A patch of protein surface that mixes oily and charged side chains poses an awkward problem, because a partner has to cover the nonpolar groups without stranding the charges away from water. The site here, on a polyhydroxyalkanoic acid system protein from Myxococcota, is such a mixture, with phenylalanines, tyrosines and methionines lying among arginine, lysine and glutamate.

The target sequence is: MKTHKIPHDLDLDLAKLAARKAAEAYGERFAEYNYKANWVRDDRVELSFEVMGKRLDGAMTVKPRQLDLELDVPFMFRPFQSKAISLIEREALSWIEKARKGELS

The binder is a nanobody (VHH), with binding loops CDR1, CDR2 and CDR3, and it starts as: QLQLQESGPGLVKPSETLSLTCTVSGGSSSEAVYFSGWIRQPPGKGLEWIGHISQSGSTYYNPSLENRVTISVDTSKNQFSLKLSSVTAADTAVYYCARLEMSDIRDLFRFYRGQGTLVTVSS

This is the structural model for those sequences.
């Protein structure tokens, strides 16, 4: 299990809202990859995609001062894991900024 | 943007080697991280990943097929290929070449797939 921590300075309720808006916003973008987002708790979402006939699974947990990203990357995709984490972190930071500006529409 | 096109024989005899080529046209950012690979769909069944090759040439194969699969690249022709040895009727499928790119451009990641080519294994 590999956990990556992304700090945030949002109020916890706002951080949870930002995570919900982010998960919804990617639904259309990634629909062709059988994207699923399943909120198992009010602070935790499990995510999955299907690419090249393989499932990729992840989860995000919203904590008071950080987001915890978990990524279960199949062996065949392991060489790309660091780039994937980098891209996910940039998206998360972008959503944190949207929340800070009151732009979560 | 990128276009992928499969080519190769549509009919292969049992015990022989299935050989396909994918021609890549168009371009992507030189900063993109990508791999190129093959998937297939047997009649009436779901997609099955065959394998892929990274930009550095490292190969990754489906364990159920790995004894029979070779994926290679010809950079001078912008092509990559599949060889699947010792075929049987179970290898009859639509074969697709594919490419996954990840970059820091707006799309984050992008999956490209060819239109597919039917390969039938028959006497």
């Amino acid at each position: 299990m590999k956990t990556h921590k992304i700090p945030h300075d949002l109020d916890l309720d706002l951080a949870k809202l930002a995570a919900r808006k982010a998960a919804e916003a990617y639904g259309e973008r990634f629909a062709e990859y059988n994207y699923k987002a399943n909120w198992v708790r009010d602070d935790r979402v499990e995510l999955s995609f299907e690419v090249m006939g393989k499932r990729l699974d992840g989860a995000m947990t919203v904590k008071p001062r950080q987001l915890d990203l978990e990524l279960d990357v199949p062996f065949m995709f392991r060489p790309f894991q660091s780039k994937a984490i980098s891209l996910i972190e940039r998206e998360a930071l972008s959503w944190i900024e949207k929340a800070r500006k009151g732009e979560l529409s | 943007q990128l276009q992928l096109q499969e080519s190769g024989p549509g009919l292969v005899k049992p015990s022989e080697t299935l050989s396909l080529t994918c021609t890549v046209s168009g371009g992507s950012s030189s900063e993109a991280v990508y791999f190129s690979g093959w998937i297939r769909q047997p009649p009436g069944k779901g997609l099955e990943w065959i394998g892929h090759i990274s930009q550095s040439g490292s190969t990754y194969y489906n364990p159920s097929l790995e004894n029979r699969v070779t994926i290679s690249v010809d950079t001078s022709k912008n092509q990559f290929s599949l060889k699947l040895s010792s075929v049987t009727a179970a290898d009859t499928a639509v074969y697709y070449c594919a490419r996954l790119e990840m970059s820091d451009i707006r799309d984050l990641f992008r999956f490209y797939r060819g239109q597919g080519t039917l390969v039938t294994v028959s006497s």

Residues are numbered sequentially along each chain, not by an antibody scheme. All structures and effects described here come from computation rather than experiment. Each trial makes an edit to the incumbent, the best design so far, and is judged against it.

Trial 1 makes R106E in CDR3, and the edit is predicted to be tolerated, with no real change. Neither the binder's Arg106 nor the glutamate that replaces it holds a steady contact with the target. That is probably why even a reversal of charge matters so little in this pose. The starting design remains the incumbent.

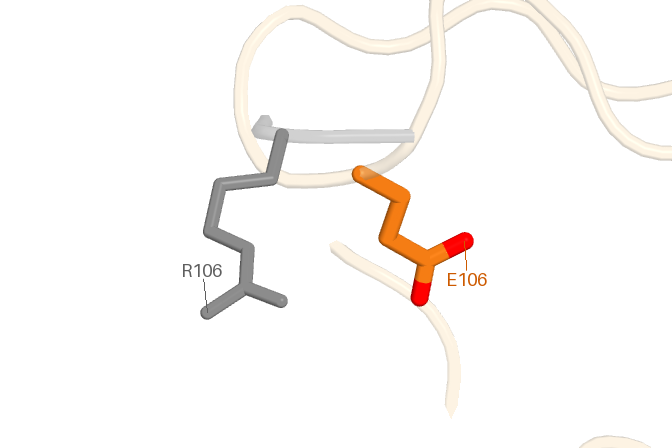
Close-up of R106E, with the old side chain gray and the new one orange; target residues are blue in these views, but none is near enough to appear here. Dashes in these pictures mark polar contacts in a single prediction; the text counts only contacts that most of the models share.

With F109V in trial 2, the modelled interface deteriorates. Phe109, in CDR3, rests its ring against the target's Phe30, Tyr33 and Phe49, while its backbone hydrogen-bonds to the target's Arg29. The valine variant cannot be placed reliably, so its contacts are unknown. Valine is nonpolar but much shorter, and it plausibly cannot reach across this aromatic cluster.

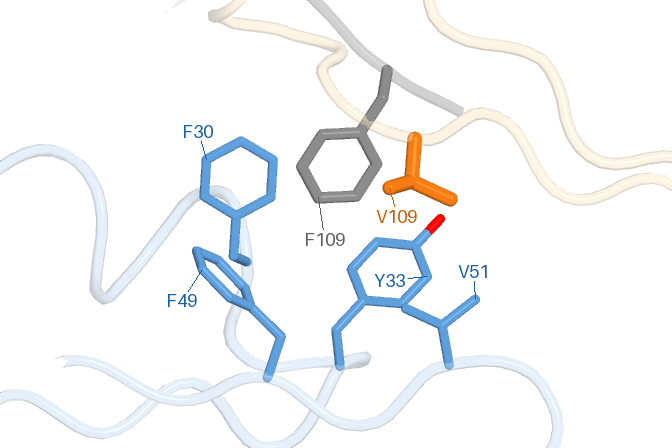
F109V, shown with the target's Phe30, Tyr33, Phe49 and Val51.

Trial 3, F35Y in CDR1, leaves the modelled interface about as good as before. The binder's Phe35 lies against the target's Phe77 and Phe80, whereas tyrosine keeps only Phe80. Elsewhere, the binder's Leu47 meets the target's Met52, and its Pro63 meets the target's Phe75. The loss and the gains may roughly cancel, and the edit is not carried forward.

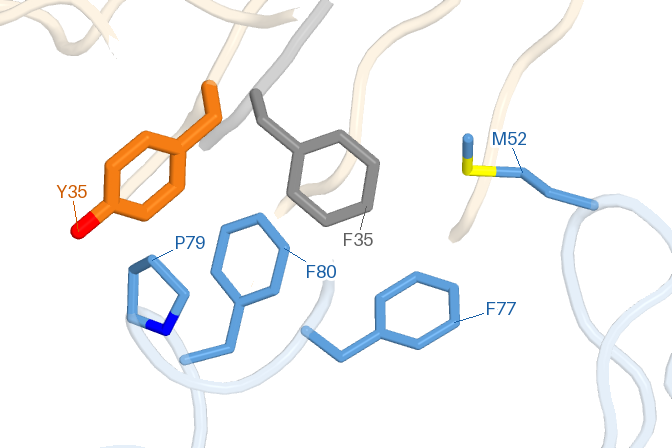
F35Y, with Met52, Phe77, Pro79 and Phe80 of the target.

In trial 4, F109Y is predicted to be damaging. Tyrosine keeps the ring that sat among the target's Phe30, Tyr33 and Phe49 and adds only a hydroxyl, yet no trustworthy pose emerges. A hydroxyl needs both room and a hydrogen-bond partner, and these surroundings may not provide them.

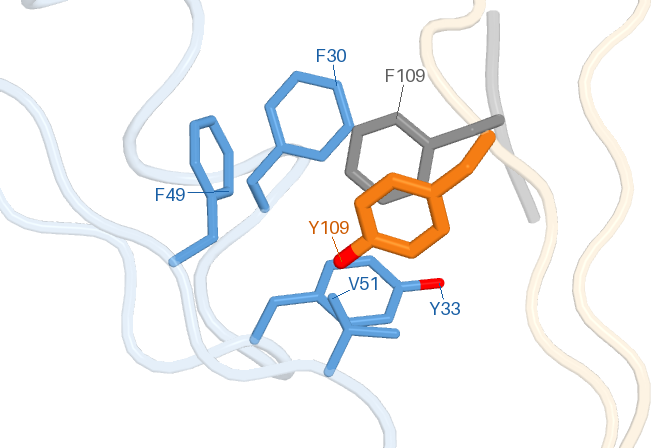
F109Y laid onto the earlier design's pose, beside the target's Phe30, Tyr33, Phe49 and Val51.

Trial 5 introduces S103L in CDR3, and the modelled interface improves greatly. The binder's Ser103 only grazes the target's Leu87. With leucine the pose shifts, and the backbones of the binder's Leu103 and Glu31 both hydrogen-bond to the target's Lys83. The binder's Ser54 also settles on the target's Pro79, and its Ile105 on the target's Phe30. In exchange, the binder's Ile39 leaves the target's Met52, its Phe109 leaves the target's Phe49, and its Phe111 loses a backbone hydrogen bond to the target's Tyr33.

The new bond at position 103 uses the backbone, which serine also has. Leucine therefore seems to act indirectly, perhaps by favoring a different loop shape. S103L joins the incumbent, and several CDR3 residues now have different neighbors.

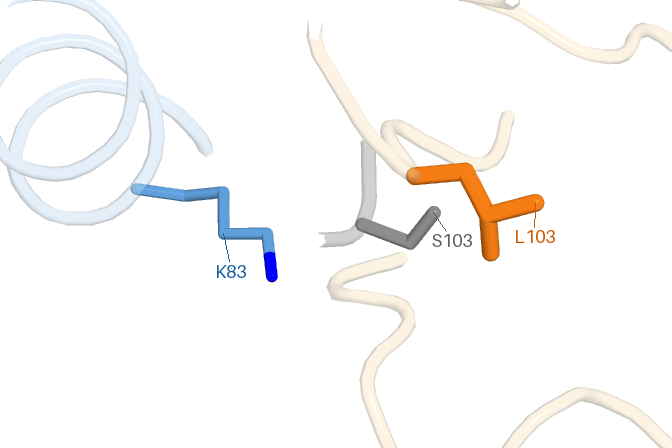
S103L, with the target's Lys83.

D104I, in trial 6, is predicted to be severely damaging. In the shifted pose the binder's Asp104 merely brushes the target's Leu87, and the isoleucine variant has no dependable placement, so the contacts do not explain the result. Aspartate may support the turn of CDR3 or suit the nearby positive charges, roles that a branched hydrocarbon would fill poorly.

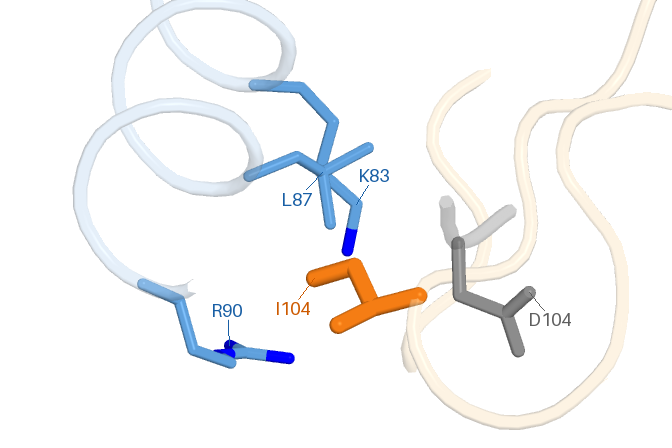
D104I laid onto the earlier design's pose, with the target's Lys83, Leu87 and Arg90.

Trial 7 tests L108Y in CDR3, and the modelled interface deteriorates. The binder's Leu108 leans on the target's Tyr33, whereas the new tyrosine makes only glancing contact with the target's Arg29. Some contacts appear elsewhere, including the binder's Ile105 against the target's Leu87. However, the backbone bonds from Glu31 and Leu103 to the target's Lys83 disappear, as does Ser54's contact with the target's Pro79. The larger ring seems to undo much of the arrangement that came with S103L.

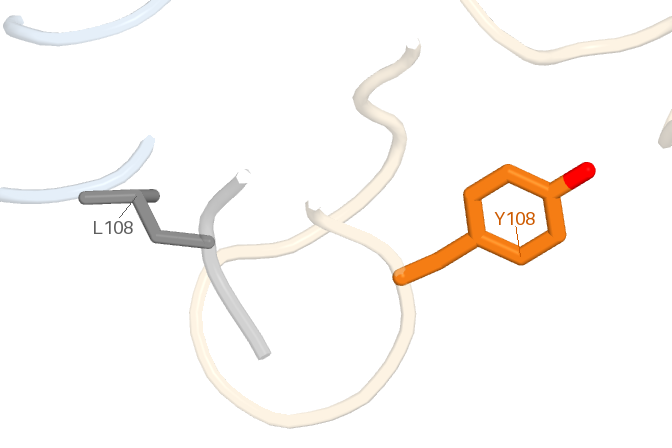
L108Y, with the old binder laid onto the new pose and no target residue close enough to draw.

After L103P in trial 8, the modelled interface deteriorates sharply. The binder's Leu103 bonds through its backbone to the target's Lys83, while the proline variant yields no pose that can be trusted. Proline restricts backbone rotation and has no amide hydrogen, so the outcome fits the idea that backbone geometry matters at this position.

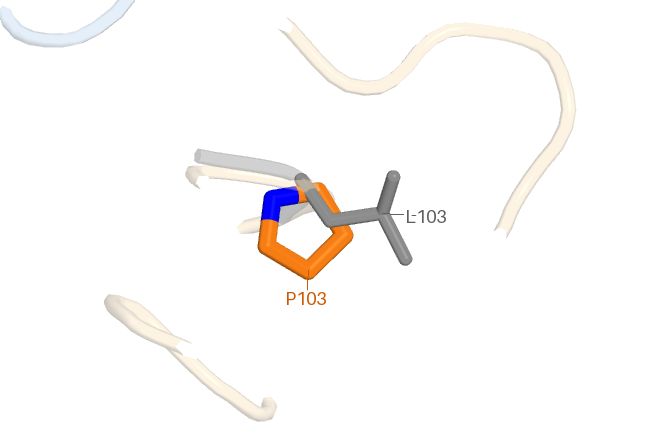
L103P, with no target residue within drawing distance.

Trial 9 makes H52F in CDR2, which is predicted to be highly damaging. The binder's His52 touches the target's Met76 and hydrogen-bonds to its backbone. Phenylalanine preserves the packing, but its ring has no nitrogen to make that bond. The binder's Arg106 gains contact with the target's Arg29, while Ser54 and Leu103 lose their hold on the target's Pro79 and Lys83. A likely reading is that histidine's directional bond helps position the whole binder.

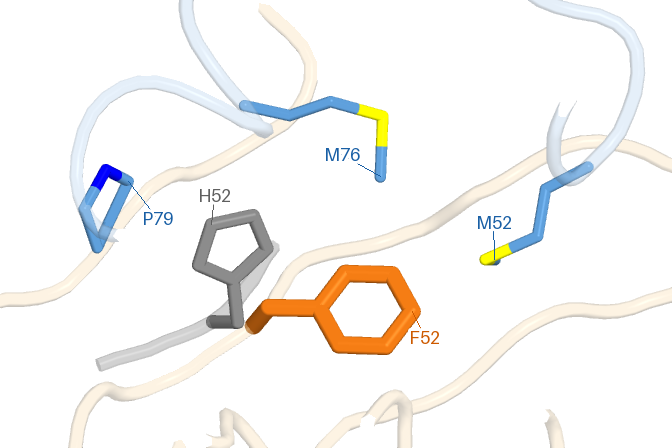
H52F, alongside the target's Met52, Met76 and Pro79.

In trial 10, F109R makes the modelled interface deteriorate badly. The binder's Phe109 now sits against the target's Tyr33, Val51 and Phe80, with a backbone hydrogen bond to that tyrosine. The arginine variant cannot be positioned with confidence. Bringing a charge into such a nonpolar spot would mean stripping away its water with little in return, which probably accounts for the loss.

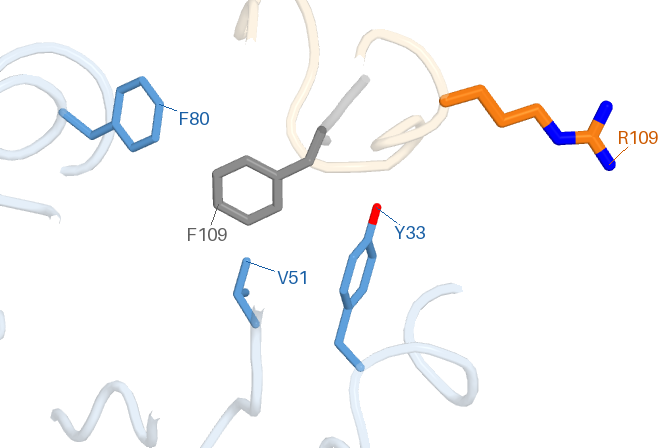
F109R laid onto the earlier design's pose, with the target's Tyr33, Val51 and Phe80.

Trial 11, L108F, is predicted to be strongly damaging. Where the binder's leucine lies on the target's Tyr33, phenylalanine reaches the target's Phe30, Leu87 and Ile88, and the binder's Leu100 picks up the target's Val51. That looks like generous packing, but Leu103 loses its backbone bond to the target's Lys83. Both aromatic replacements at position 108 break this bond, suggesting that a ring fits only at the expense of the loop's placement.

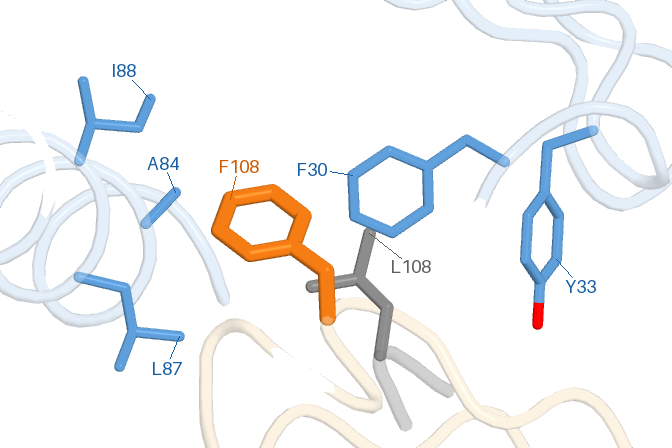
L108F, among the target's Phe30, Tyr33, Ala84, Leu87 and Ile88.

Trial 12 applies R106E to the current incumbent, and the edit is predicted to be advantageous. Arginine and glutamate alike only skim the target's Arg29, so the contacts offer no clear explanation. Charges act at a distance, however, and glutamate may replace repulsion from Arg29 with attraction. This would also fit trial 1, where the position had no steady target neighbor and the edit made no difference. The incumbent now carries S103L and R106E.

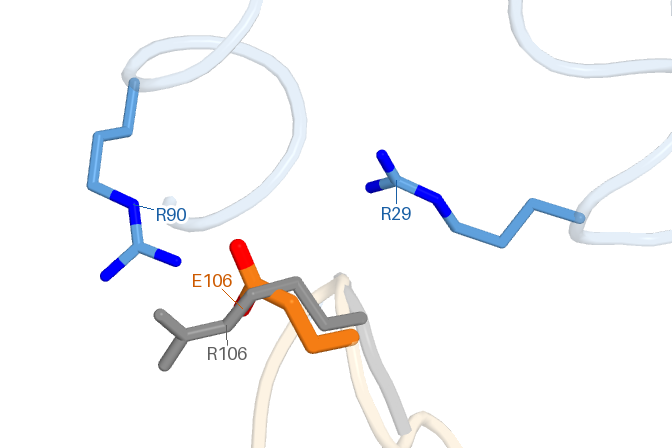
R106E, with Arg29 and Arg90 of the target.

With V33Y in trial 13, the modelled interface deteriorates steeply. The binder's Val33, in CDR1, nestles against the target's Phe80 and Lys83. Tyrosine keeps Phe80 and adds a hydrogen bond to the backbone of the target's Pro79, but gives up Lys83. Although the binder's Leu108 gains the target's Leu87, its Glu31, Ser54 and Tyr60 part from the target's Lys83, Pro79 and Arg78, respectively. The new bond apparently cannot pay for the disruption caused by a much bulkier side chain.

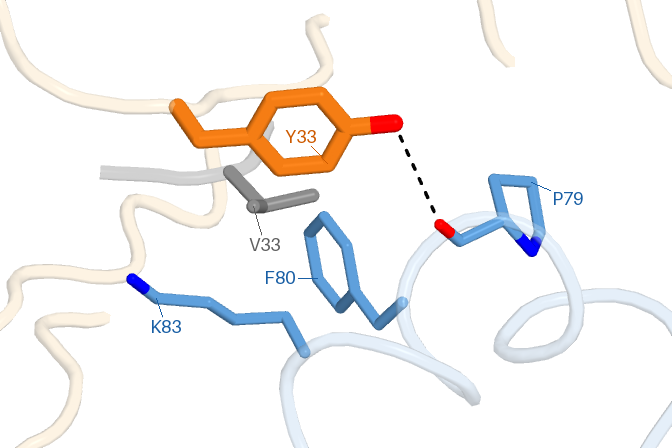
V33Y, shown with the target's Pro79, Phe80 and Lys83.

M102L, the CDR3 edit of trial 14, is predicted to be very damaging. The binder's Met102 stretches across the target's Phe80, Lys83, Ala84 and Leu87, while leucine retains only Phe80 and Lys83. The pose shifts, bringing the binder's Phe35, Ile39 and Trp49 onto the target's Met52. Meanwhile Glu31 loses its bond to the target's Lys83, and Phe35 and Ser54 leave the target's Pro79. Methionine's longer, unbranched chain probably follows this helix in a way that leucine cannot.

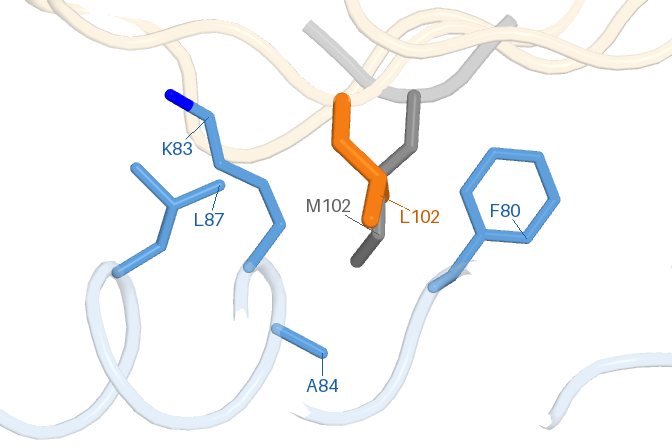
M102L, beside the target's Phe80, Lys83, Ala84 and Leu87.

Trial 15 makes F35I, and the modelled interface improves. The binder's Phe35 contacts the target's Phe77, Pro79 and Phe80, and isoleucine keeps Pro79 and Phe80. A lost contact does not by itself explain a gain, though a more compact side chain may let the surrounding surfaces fit more comfortably. Tyrosine also gave up Phe77 without harm in trial 3, so that contact seems dispensable at this position. F35I is carried forward.

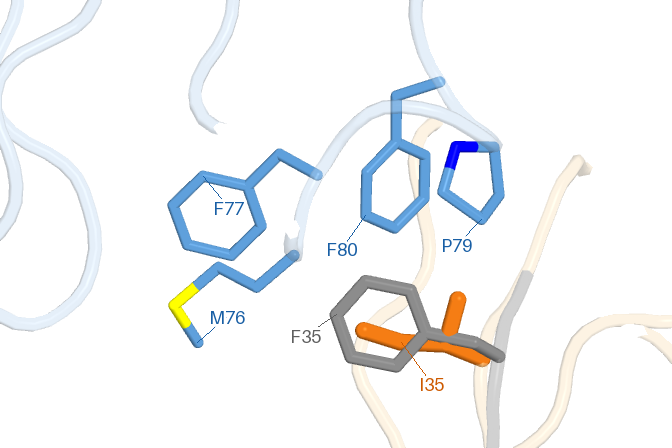
F35I, with the target's Met76, Phe77, Pro79 and Phe80.

In trial 16, F109Y is made on this incumbent and is predicted to be damaging. The binder's Phe109 lies against the target's Tyr33, Val51 and Phe80, but tyrosine holds only Val51 and loses the backbone bond to Tyr33. A new backbone bond from the binder's Ile105 to the target's Arg29 does not make up the difference. As in trial 4, the hydroxyl appears poorly suited to a largely nonpolar setting.

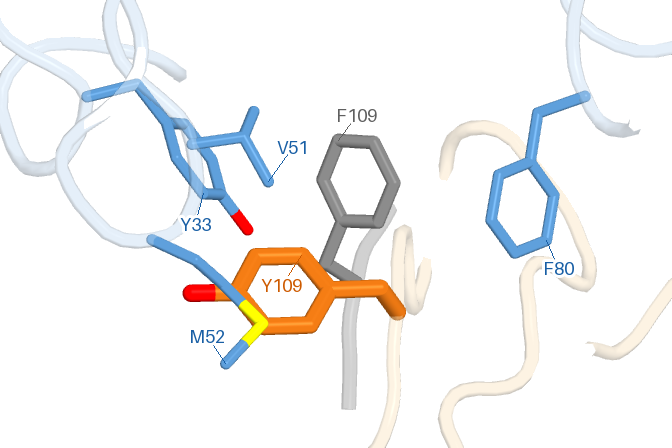
F109Y, with Tyr33, Val51, Met52 and Phe80 of the target.

The best design overall combines F35I, S103L and R106E. Its interface is modelled with confidence and is predicted to be far better than that of the start.

Its sequence is: QLQLQESGPGLVKPSETLSLTCTVSGGSSSEAVYISGWIRQPPGKGLEWIGHISQSGSTYYNPSLENRVTISVDTSKNQFSLKLSSVTAADTAVYYCARLEMLDIEDLFRFYRGQGTLVTVSS

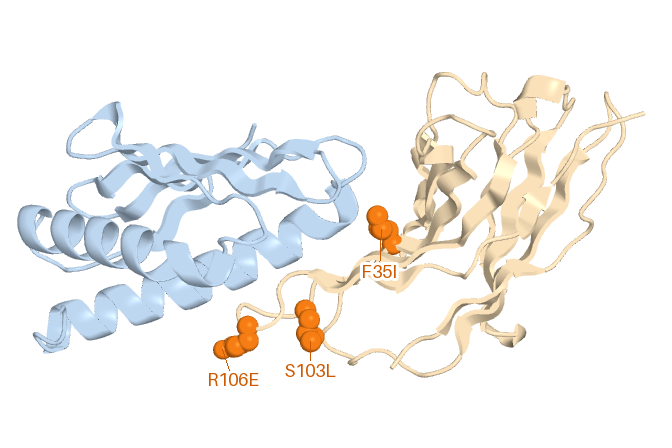
The whole final complex, with the target pale blue, the binder pale orange and the side chains changed by F35I, S103L and R106E as orange spheres.

The predictions favor a binder that covers the target's Phe80 and its neighbors with nonpolar side chains of the right shape. On the binder, that means a small valine at position 33, a compact isoleucine at 35 and a long, flexible methionine at 102. Around the target's Tyr33 and Val51, they favor leucine at binder position 108 and an unsubstituted phenylalanine ring at 109.

Polar contacts appear to hold this packing in place. The predictions favor histidine at binder position 52, bonded to the backbone of the target's Met76, and leucine at 103, in a pose where its backbone and that of Glu31 reach the target's Lys83. They also prefer aspartate at 104 and glutamate at 106, although both touch the target only lightly.

What they disfavor on the binder is aromatic bulk at 33 or 108, a ring that cannot hydrogen-bond at 52, branching at 102, proline at 103, isoleucine at 104, and a smaller, hydroxylated or charged side chain at 109. A new local contact is predicted to be a poor trade when it comes with the loss of a backbone bond to the target's Lys83.